# A nanobody against a bacterial glycosyltransferase 2-like domain

A helix-borne arginine puts a positive charge beside a largely hydrophobic patch of this target, a bacterial glycosyltransferase 2-like domain-containing protein. The binder is a 113-residue nanobody, numbered sequentially along its chain. Every structure here, and every rise or fall in affinity, is a computational estimate rather than a measurement.

Target sequence: MNSIQSQRPLVTFALFAYNQEHFIRDAIRGALSQTYEPLEIILSDDCSSDRTFEIMQEMADAYEGPHQVRLNRSPENLGILGHLIDVGREARGSILVVAAGDDISKPERVAALIPMFQRSRRLGGG

Starting nanobody: DVQLVESGGGLVQPGGSLRLSCAASESIFKGNAMAWYRQGPGEQRELVAVIASDGITAYADSVKGRFTISRDNAKNMVYLLMSNLRPEDTAVYYCNRGKNNPWGQGTQVTVSS

The two are predicted to dock like this:
């Protein structure tokens, strides 16, 4: 890219959920509504026994927006720390944003967080 | 009048773990995103992790999958759990709510064999 890092960093927004079928739709709607681009969204299920993953699949399949959406499902319940390790390894973004399956993120959530990282990295060569 | 107090740093071997703590005044903490920064020798301060008041977190590439930020809103505390530490994680670590707020003294983390 030309002139002082005109290209914005890829961000990974990871939504971690476990047995949250009653909340997950609203949380996913928040994730999908993010205005920041380029954005990778990982919907990550921690081996739920309810409809959590089914809903993730349904909403990812219906999504037609600009973000890259991926599904992940752990073969066993890892808990938040184990999930963070796995998703951190898989995330393609240079900034990883993490939300829970009952968090509702406003559309500007990622956009509001990124300037904090960009200022600390503005001379790092991109 | 104490605004930020970082603690929990120390000397640790590569692969080890540390948990940093930050006690913040209510005026800095309440309703604000809180963050951990670090500054290595001869380097500029860099943001490593942030946690919003509602619990959403974000991590820099250099620490993703290894560090976990958390907060206790009742105690106005912020924590940074650092795992699988590497020599390049050696730095003074600071917590803050972001720019335009005075820094604390920080806490030194040294990772060496």
């Amino acid at each position: 890219m030309n002139s002082i890092q005109s290209q914005r960093p890829l961000v990974t927004f990871a939504l971690f959920a476990y047995n949250q079928e009653h909340f997950i739709r609203d949380a996913i709607r928040g994730a999908l509504s993010q205005t920041y681009e380029p954005l990778e969204i990982i919907l990550s299920d921690d081996c739920s026994s309810d409809r959590t993953f089914e809903i993730m699949q349904e909403m990812a399949d219906a999504y037609e927006g600009p973000h890259q959406v991926r599904l992940n499902r752990s073969p066993e319940n890892l808990g938040i720390l184990g999930h963070l390790i796995d998703v951190g390894r898989e995330a393609r973004g240079s900034i990883l944003v993490v939300a829970a399956g009952d968090d509702i993120s406003k559309p500007e959530r990622v956009a509001a967080l990124i300037p904090m990282f960009q200022r600390s990295r503005r001379l790092g060569g991109g | 009048d104490v605004q930020l107090v970082e603690s929990g740093g120390g000397l640790v071997q590569p692969g080890g773990s540390l948990r940093l703590s930050c006690a913040a005044s209510e005026s800095i903490f309440k309703g604000n995103a809180m963050a951990w920064y670090r500054q290595g020798p001869g380097e500029q301060r860099e943001l490593v992790a942030v946690i919003a008041s509602d619990g959403i977190t974000a991590y820099a590439d250099s620490v993703k999958g290894r560090f976990t930020i958390s907060r206790d809103n009742a105690k106005n505390m912020v924590y940074l759990l650092m795992s699988n530490l590497r020599p390049e994680d050696t730095a003074v670590y600071y917590c803050n709510r972001g720019k335009n707020n005075p820094w604390g003294q920080g806490t030194q983390v040294t990772v060496s064999s």

That arginine is the target's Arg109. Nearby, the nanobody's CDR2 runs along a target strand, with backbone hydrogen bonds to Leu96 and Val98, while its Leu47 and Val50 rest against the target's Met116 and Phe117. Swaps are always in the nanobody, and the starting design is the first running best.

## Design 1: tyrosine in place of Asp54, glutamine in place of Lys99

Asp54 in CDR2 forms a salt bridge with the target's Arg109, while Lys99 in CDR3 has no steady contact. Predicted affinity is far lower, and the model cannot place the nanobody with confidence. Losing the charge pair is the likelier cause, though the swaps are not separated.

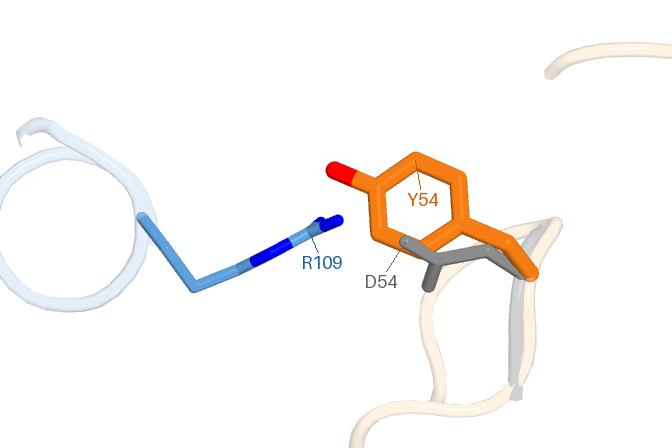
Tyrosine in place of Asp54 near Arg109, overlaid on the earlier pose, with the old side chain gray, the new one orange and target residues blue. Each close-up shows one of several predicted models, with close polar atoms joined by dashes; a bond that most other predictions lack is treated as absent in the text.

## Design 2: tryptophan in place of Ile56

Ile56 in CDR2 sits against the target's Ala99, Asp103 and Arg109. This swap gives much lower predicted affinity and no reliable pose. The indole may be too large for the space.

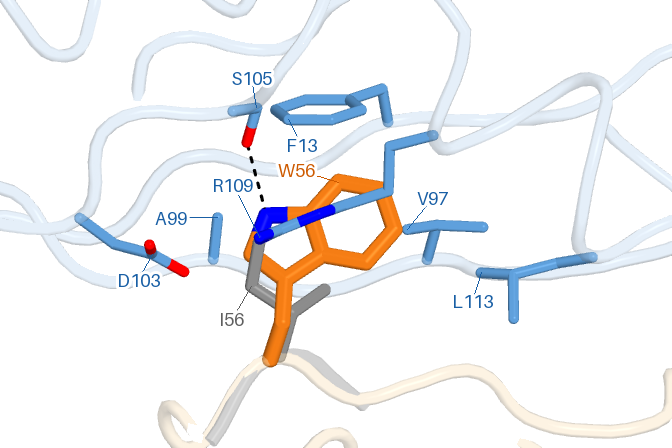
Tryptophan in place of Ile56, with target residues including Ala99, Asp103 and Arg109.

## Design 3: serine in place of Asp54, valine in place of Ala58

Asp54 pairs with the target's Arg109, and Ala58 in CDR2 nestles against its Val97 and Phe117. Predicted affinity is again far lower, with the binding mode uncertain. Serine removes the charge and valine may crowd a tight spot, so either could be responsible.

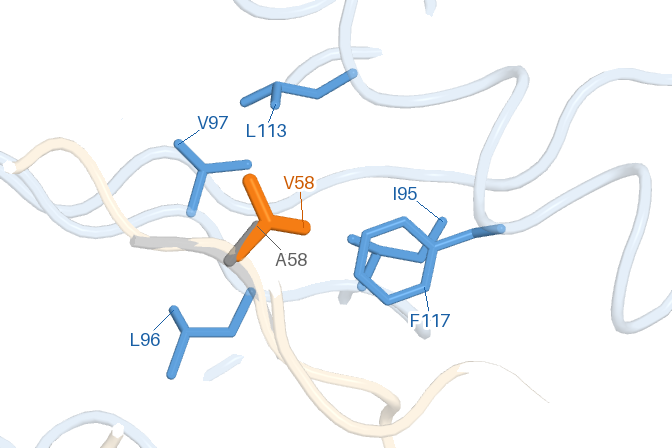
Valine in place of Ala58, overlaid on the earlier pose near the target's Val97 and Phe117.

## Design 4: phenylalanine in place of Thr57, isoleucine in place of Tyr59

Both positions lie in CDR2. Thr57 hydrogen-bonds through its backbone to the target's Val98, and Tyr59 does the same with Leu96 while covering Leu84 and Val98. Predicted affinity is higher, and the pair becomes the running best.

Both backbone bonds survive, but Phe57 now covers Leu84 and Val98, and Ile59 keeps only its hydrogen bond. The hydrophobic patch may be better reached from position 57, although neither swap can be credited alone.

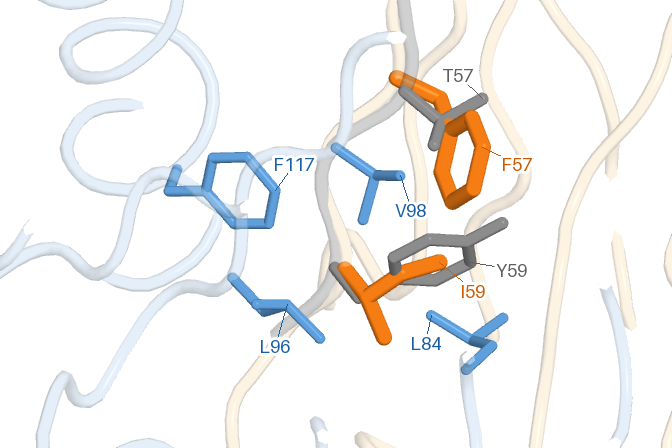
Phenylalanine in place of Thr57 and isoleucine in place of Tyr59, beside the target's Leu84, Leu96 and Val98.

## Design 5: methionine in place of Ile56, leucine in place of Phe57

Ile56 touches the target's Ala99, Asp103 and Arg109, and Phe57 lies over its Leu84 and Val98. The pair has lower predicted affinity than the running best.

Met56 keeps Arg109 but otherwise shifts toward Phe13, Val97 and Leu113. Leu57 holds Val98 without reaching Leu84, and a contact between the nanobody's Leu81 and the target's Leu81 disappears. Thinner packing on that side may explain the drop.

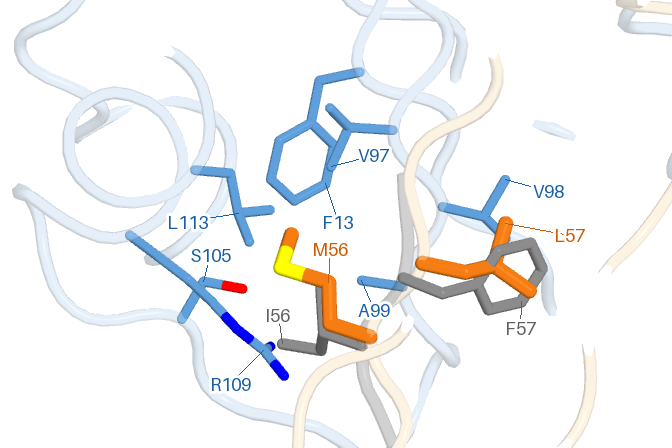
Methionine in place of Ile56 and leucine in place of Phe57, with target residues including Phe13, Val98 and Leu113.

## Design 6: glycine in place of Ala52, histidine in place of Phe57

Ala52 in CDR2 only grazes the target's Arg109, while Phe57 covers its Leu84 and Val98. Here predicted affinity comes out far lower.

Gly52 just brushes Leu113. His57 retains Val98 but loses Leu84, and the contact between the two Leu81 residues goes too. A polar ring probably suits this patch poorly, and glycine may loosen the loop.

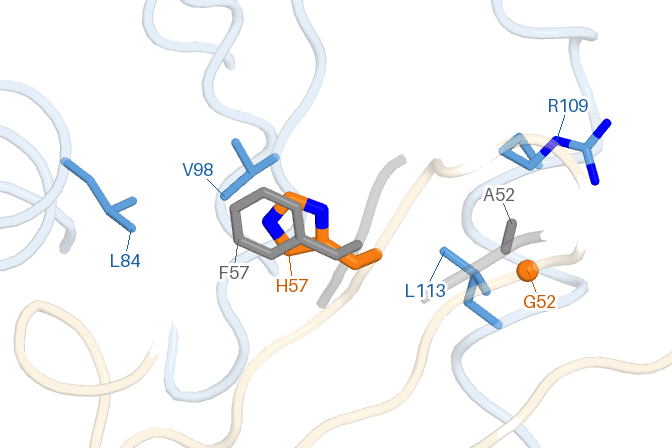
Glycine in place of Ala52 and histidine in place of Phe57, with the target's Leu84, Val98, Arg109 and Leu113.

## Design 7: valine in place of Ile56, tryptophan in place of Phe57

Ile56 meets the target's Ala99, Asp103 and Arg109, and Phe57 its Leu84 and Val98. Predicted affinity is lower. Both new residues keep those partners, and Ile59 even gains packing against the target's Leu96, so the contacts do not explain the result.

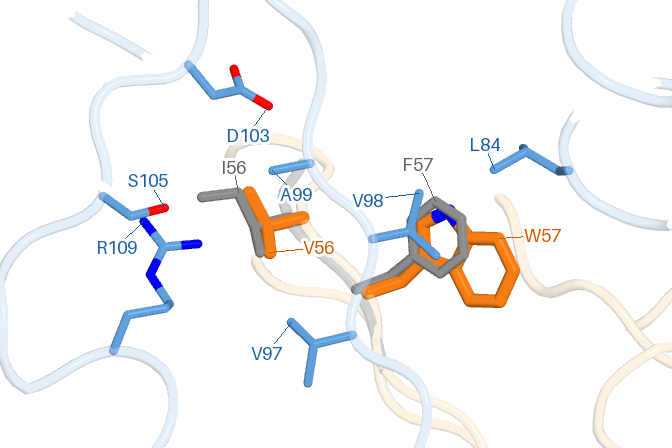
Valine in place of Ile56 and tryptophan in place of Phe57, with target residues including Leu84, Val98 and Ala99.

## Design 8: serine in place of Ala52, threonine in place of Phe57

Ala52 is at the edge of contact with the target's Arg109, and Phe57 shields its Leu84 and Val98. The result is much lower predicted affinity, without a dependable pose. Threonine was present at the start, but alongside Tyr59. With both aromatic rings gone, Leu84 may be left uncovered, and the serine may also contribute.

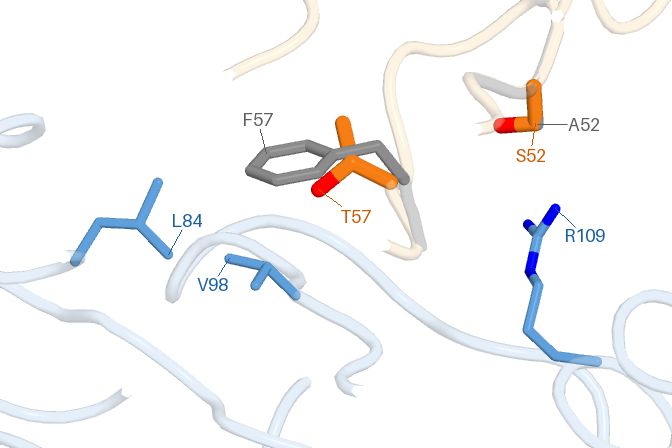
Serine in place of Ala52 and threonine in place of Phe57, overlaid on the earlier pose near the target's Leu84, Val98 and Arg109.

## Design 9: tyrosine in place of Phe57

This swap adds a hydroxyl to the ring resting on the target's Leu84 and Val98. Predicted affinity is far lower, and no trustworthy pose emerges. Since the larger tryptophan kept its contacts, the hydroxyl's polarity or placement seems a likelier problem than bulk alone.

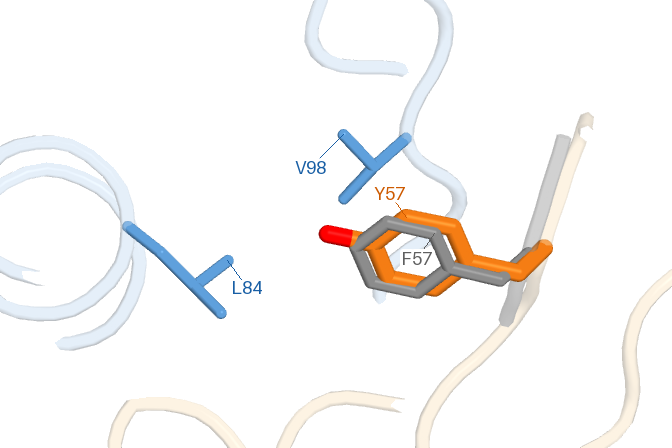
Tyrosine in place of Phe57, beside the target's Leu84 and Val98.

## Design 10: asparagine in place of Asp54

Asparagine has nearly the shape of the aspartate that pairs with the target's Arg109, but is neutral. Predicted affinity ends up far lower, with the nanobody's placement unresolved. This lone swap suggests that the negative charge itself matters.

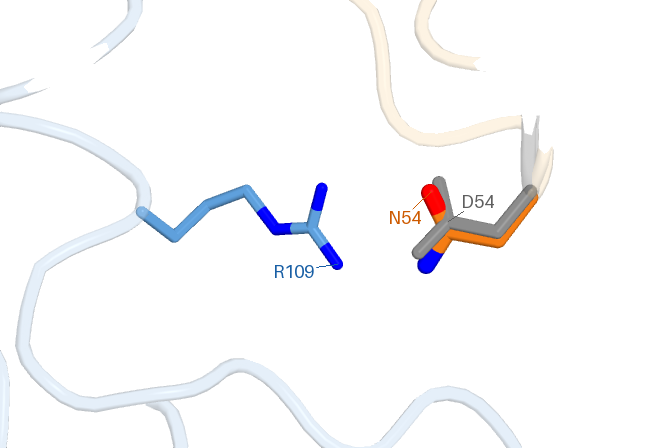
Asparagine in place of Asp54, overlaid on the earlier pose beside the target's Arg109.

## Design 11: valine in place of Ile56, serine in place of Ala58

Ile56 contacts the target's Ala99, Asp103 and Arg109, and Ala58 faces its Val97 and Phe117. This combination has much lower predicted affinity and no settled pose. Val56 kept its contacts in design 7, so suspicion falls on the serine, which would put a hydroxyl among nonpolar side chains.

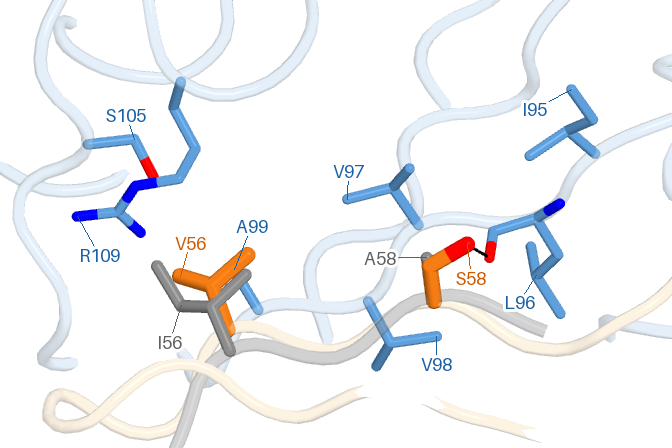
Valine in place of Ile56 and serine in place of Ala58, with target residues including Val97, Ala99 and Arg109.

## Design 12: leucine in place of Ala52

The methyl of Ala52 scarcely reaches the target's Arg109. With leucine, predicted affinity is higher, and the swap joins Phe57 and Ile59 in the running best.

Leu52 presses against both Arg109 and Leu113 of the target. It probably fills a gap that alanine left open, and the arginine's aliphatic stem can serve as a packing surface.

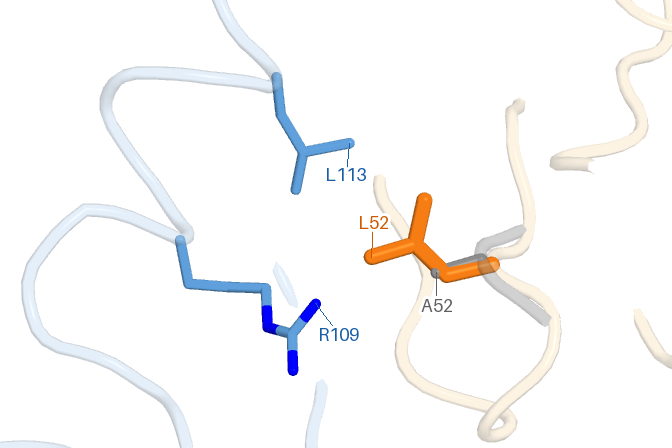
Leucine in place of Ala52, beside the target's Arg109 and Leu113.

## Design 13: valine in place of Ile56, leucine in place of Phe57

Ile56 lies against the target's Ala99, Asp103 and Arg109, and Phe57 against its Leu84 and Val98. The two swaps give higher predicted affinity and are carried forward.

Val56 keeps Ala99 and Arg109 but drops Asp103. Leu57 reaches both Leu84 and Val98, unlike in design 5, while the nanobody's Lys64 stops packing against the target's Leu96. The contacts show no clear source of gain. Each swap appeared earlier in a design with lower predicted affinity, so their value may depend on each other or on the neighboring Leu52.

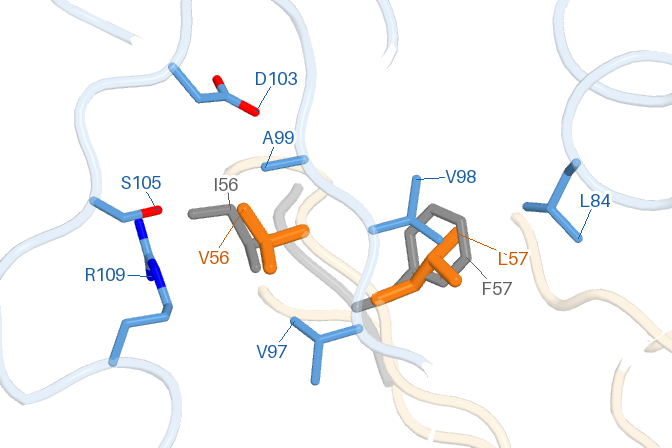
Valine in place of Ile56 and leucine in place of Phe57, with target residues including Leu84, Val98, Ala99 and Arg109.

## Design 14: serine in place of Leu57, valine in place of Ile59

Leu57 covers the target's Leu84 and Val98, and Ile59 makes a backbone bond to its Leu96. Predicted affinity is far lower, and the pose becomes unreliable. Both side chains shrink, and serine especially seems too small and polar to cover the patch.

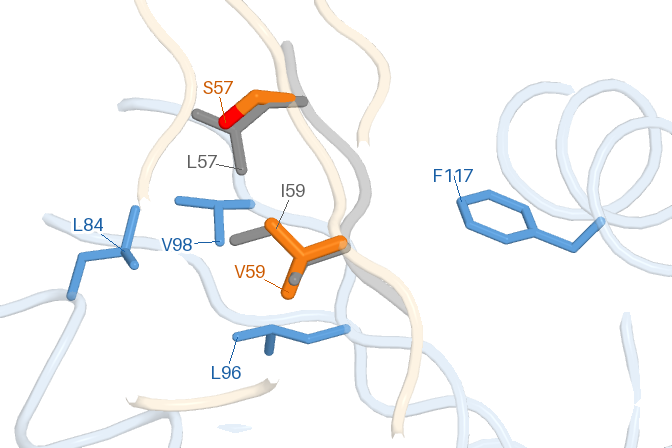
Serine in place of Leu57 and valine in place of Ile59, overlaid on the earlier pose near the target's Leu84, Leu96 and Val98.

## Design 15: isoleucine in place of Leu52

Leu52 leans on the target's Arg109 and Leu113. Its isomer gives much lower predicted affinity, and the model finds no convincing arrangement. Hydrophobicity hardly changes, so branching next to the backbone may crowd the loop or spoil the fit.

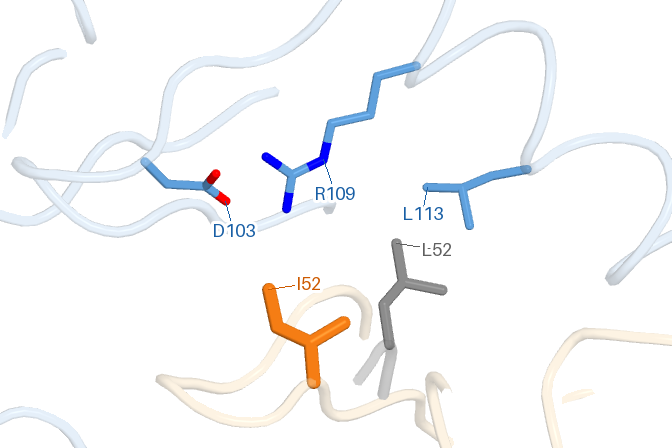
Isoleucine in place of Leu52, with the target's Asp103, Arg109 and Leu113.

## Design 16: threonine in place of Ile59

Ile59 engages the target through its backbone bond to Leu96. Predicted affinity with threonine is far lower.

That bond persists, but the nanobody's Leu47 loses its hydrogen bond to the target's Ser120, and Leu57 slips off the target's Leu84. Isoleucine may therefore help position its neighbors in a way the smaller, polar threonine cannot.

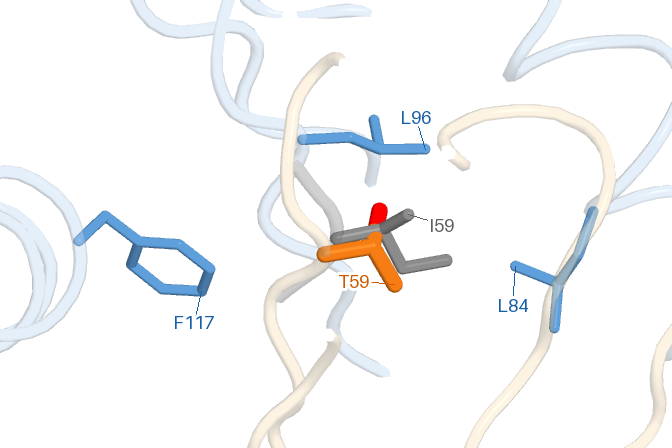
Threonine in place of Ile59, with the target's Leu84, Leu96 and Phe117.

## Design 17: tyrosine in place of Asp54, methionine in place of Ile59

Asp54 bridges to the target's Arg109, and Ile59 bonds to the backbone of its Leu96. Predicted affinity is much lower, with no credible pose. Losing the charge could account for this, as in design 10, which leaves methionine's effect unknown.

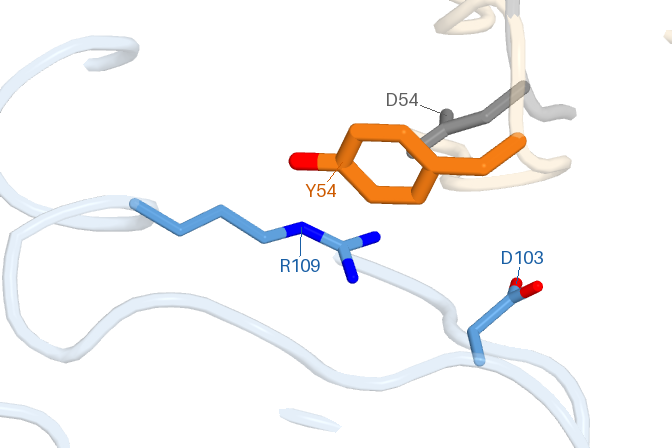
Tyrosine in place of Asp54, near the target's Asp103 and Arg109.

## The resulting nanobody

Design 13 is the best overall, carrying Leu52, Val56, Leu57 and Ile59. Its modelled interface is confident, and its predicted affinity is far higher than the starting design's.

Final sequence: DVQLVESGGGLVQPGGSLRLSCAASESIFKGNAMAWYRQGPGEQRELVAVILSDGVLAIADSVKGRFTISRDNAKNMVYLLMSNLRPEDTAVYYCNRGKNNPWGQGTQVTVSS

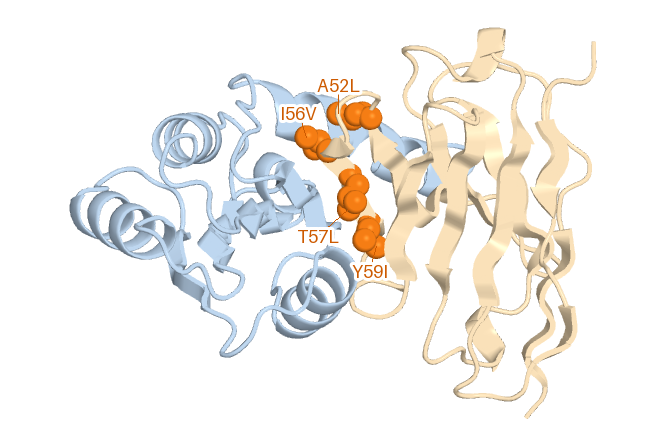
The final complex, with the target pale blue, the nanobody pale orange and side chains that differ from the start as orange spheres.

## What this target wants from a binder

The predictions favor a CDR2 that pairs with the target's strand, through backbone bonds from positions 57 and 59 to Val98 and Leu96. They favor aspartate at 54 opposite the target's Arg109, and leucine at 52 against Arg109 and Leu113. Position 56 suits valine or isoleucine, and 57 suits leucine or phenylalanine over the target's Leu84 and Val98, with the preference depending on context. Alanine at 58 and isoleucine at 59 complete the favored pattern.

Around this core, the nanobody's Leu47, Val50 and Ala60 meet the target's Phe117, Asp61 and Lys64 hydrogen-bond to the loop spanning Ala91 to Ser94, and Thr68 touches the target's Leu81 and Leu84. These positions were never varied.

The predictions argue against a neutral residue at 54, isoleucine at 52, tryptophan at 56, tyrosine at 57 and threonine at 59. On weaker evidence from paired swaps, they also discourage other polar side chains at 57, and valine or serine at 58.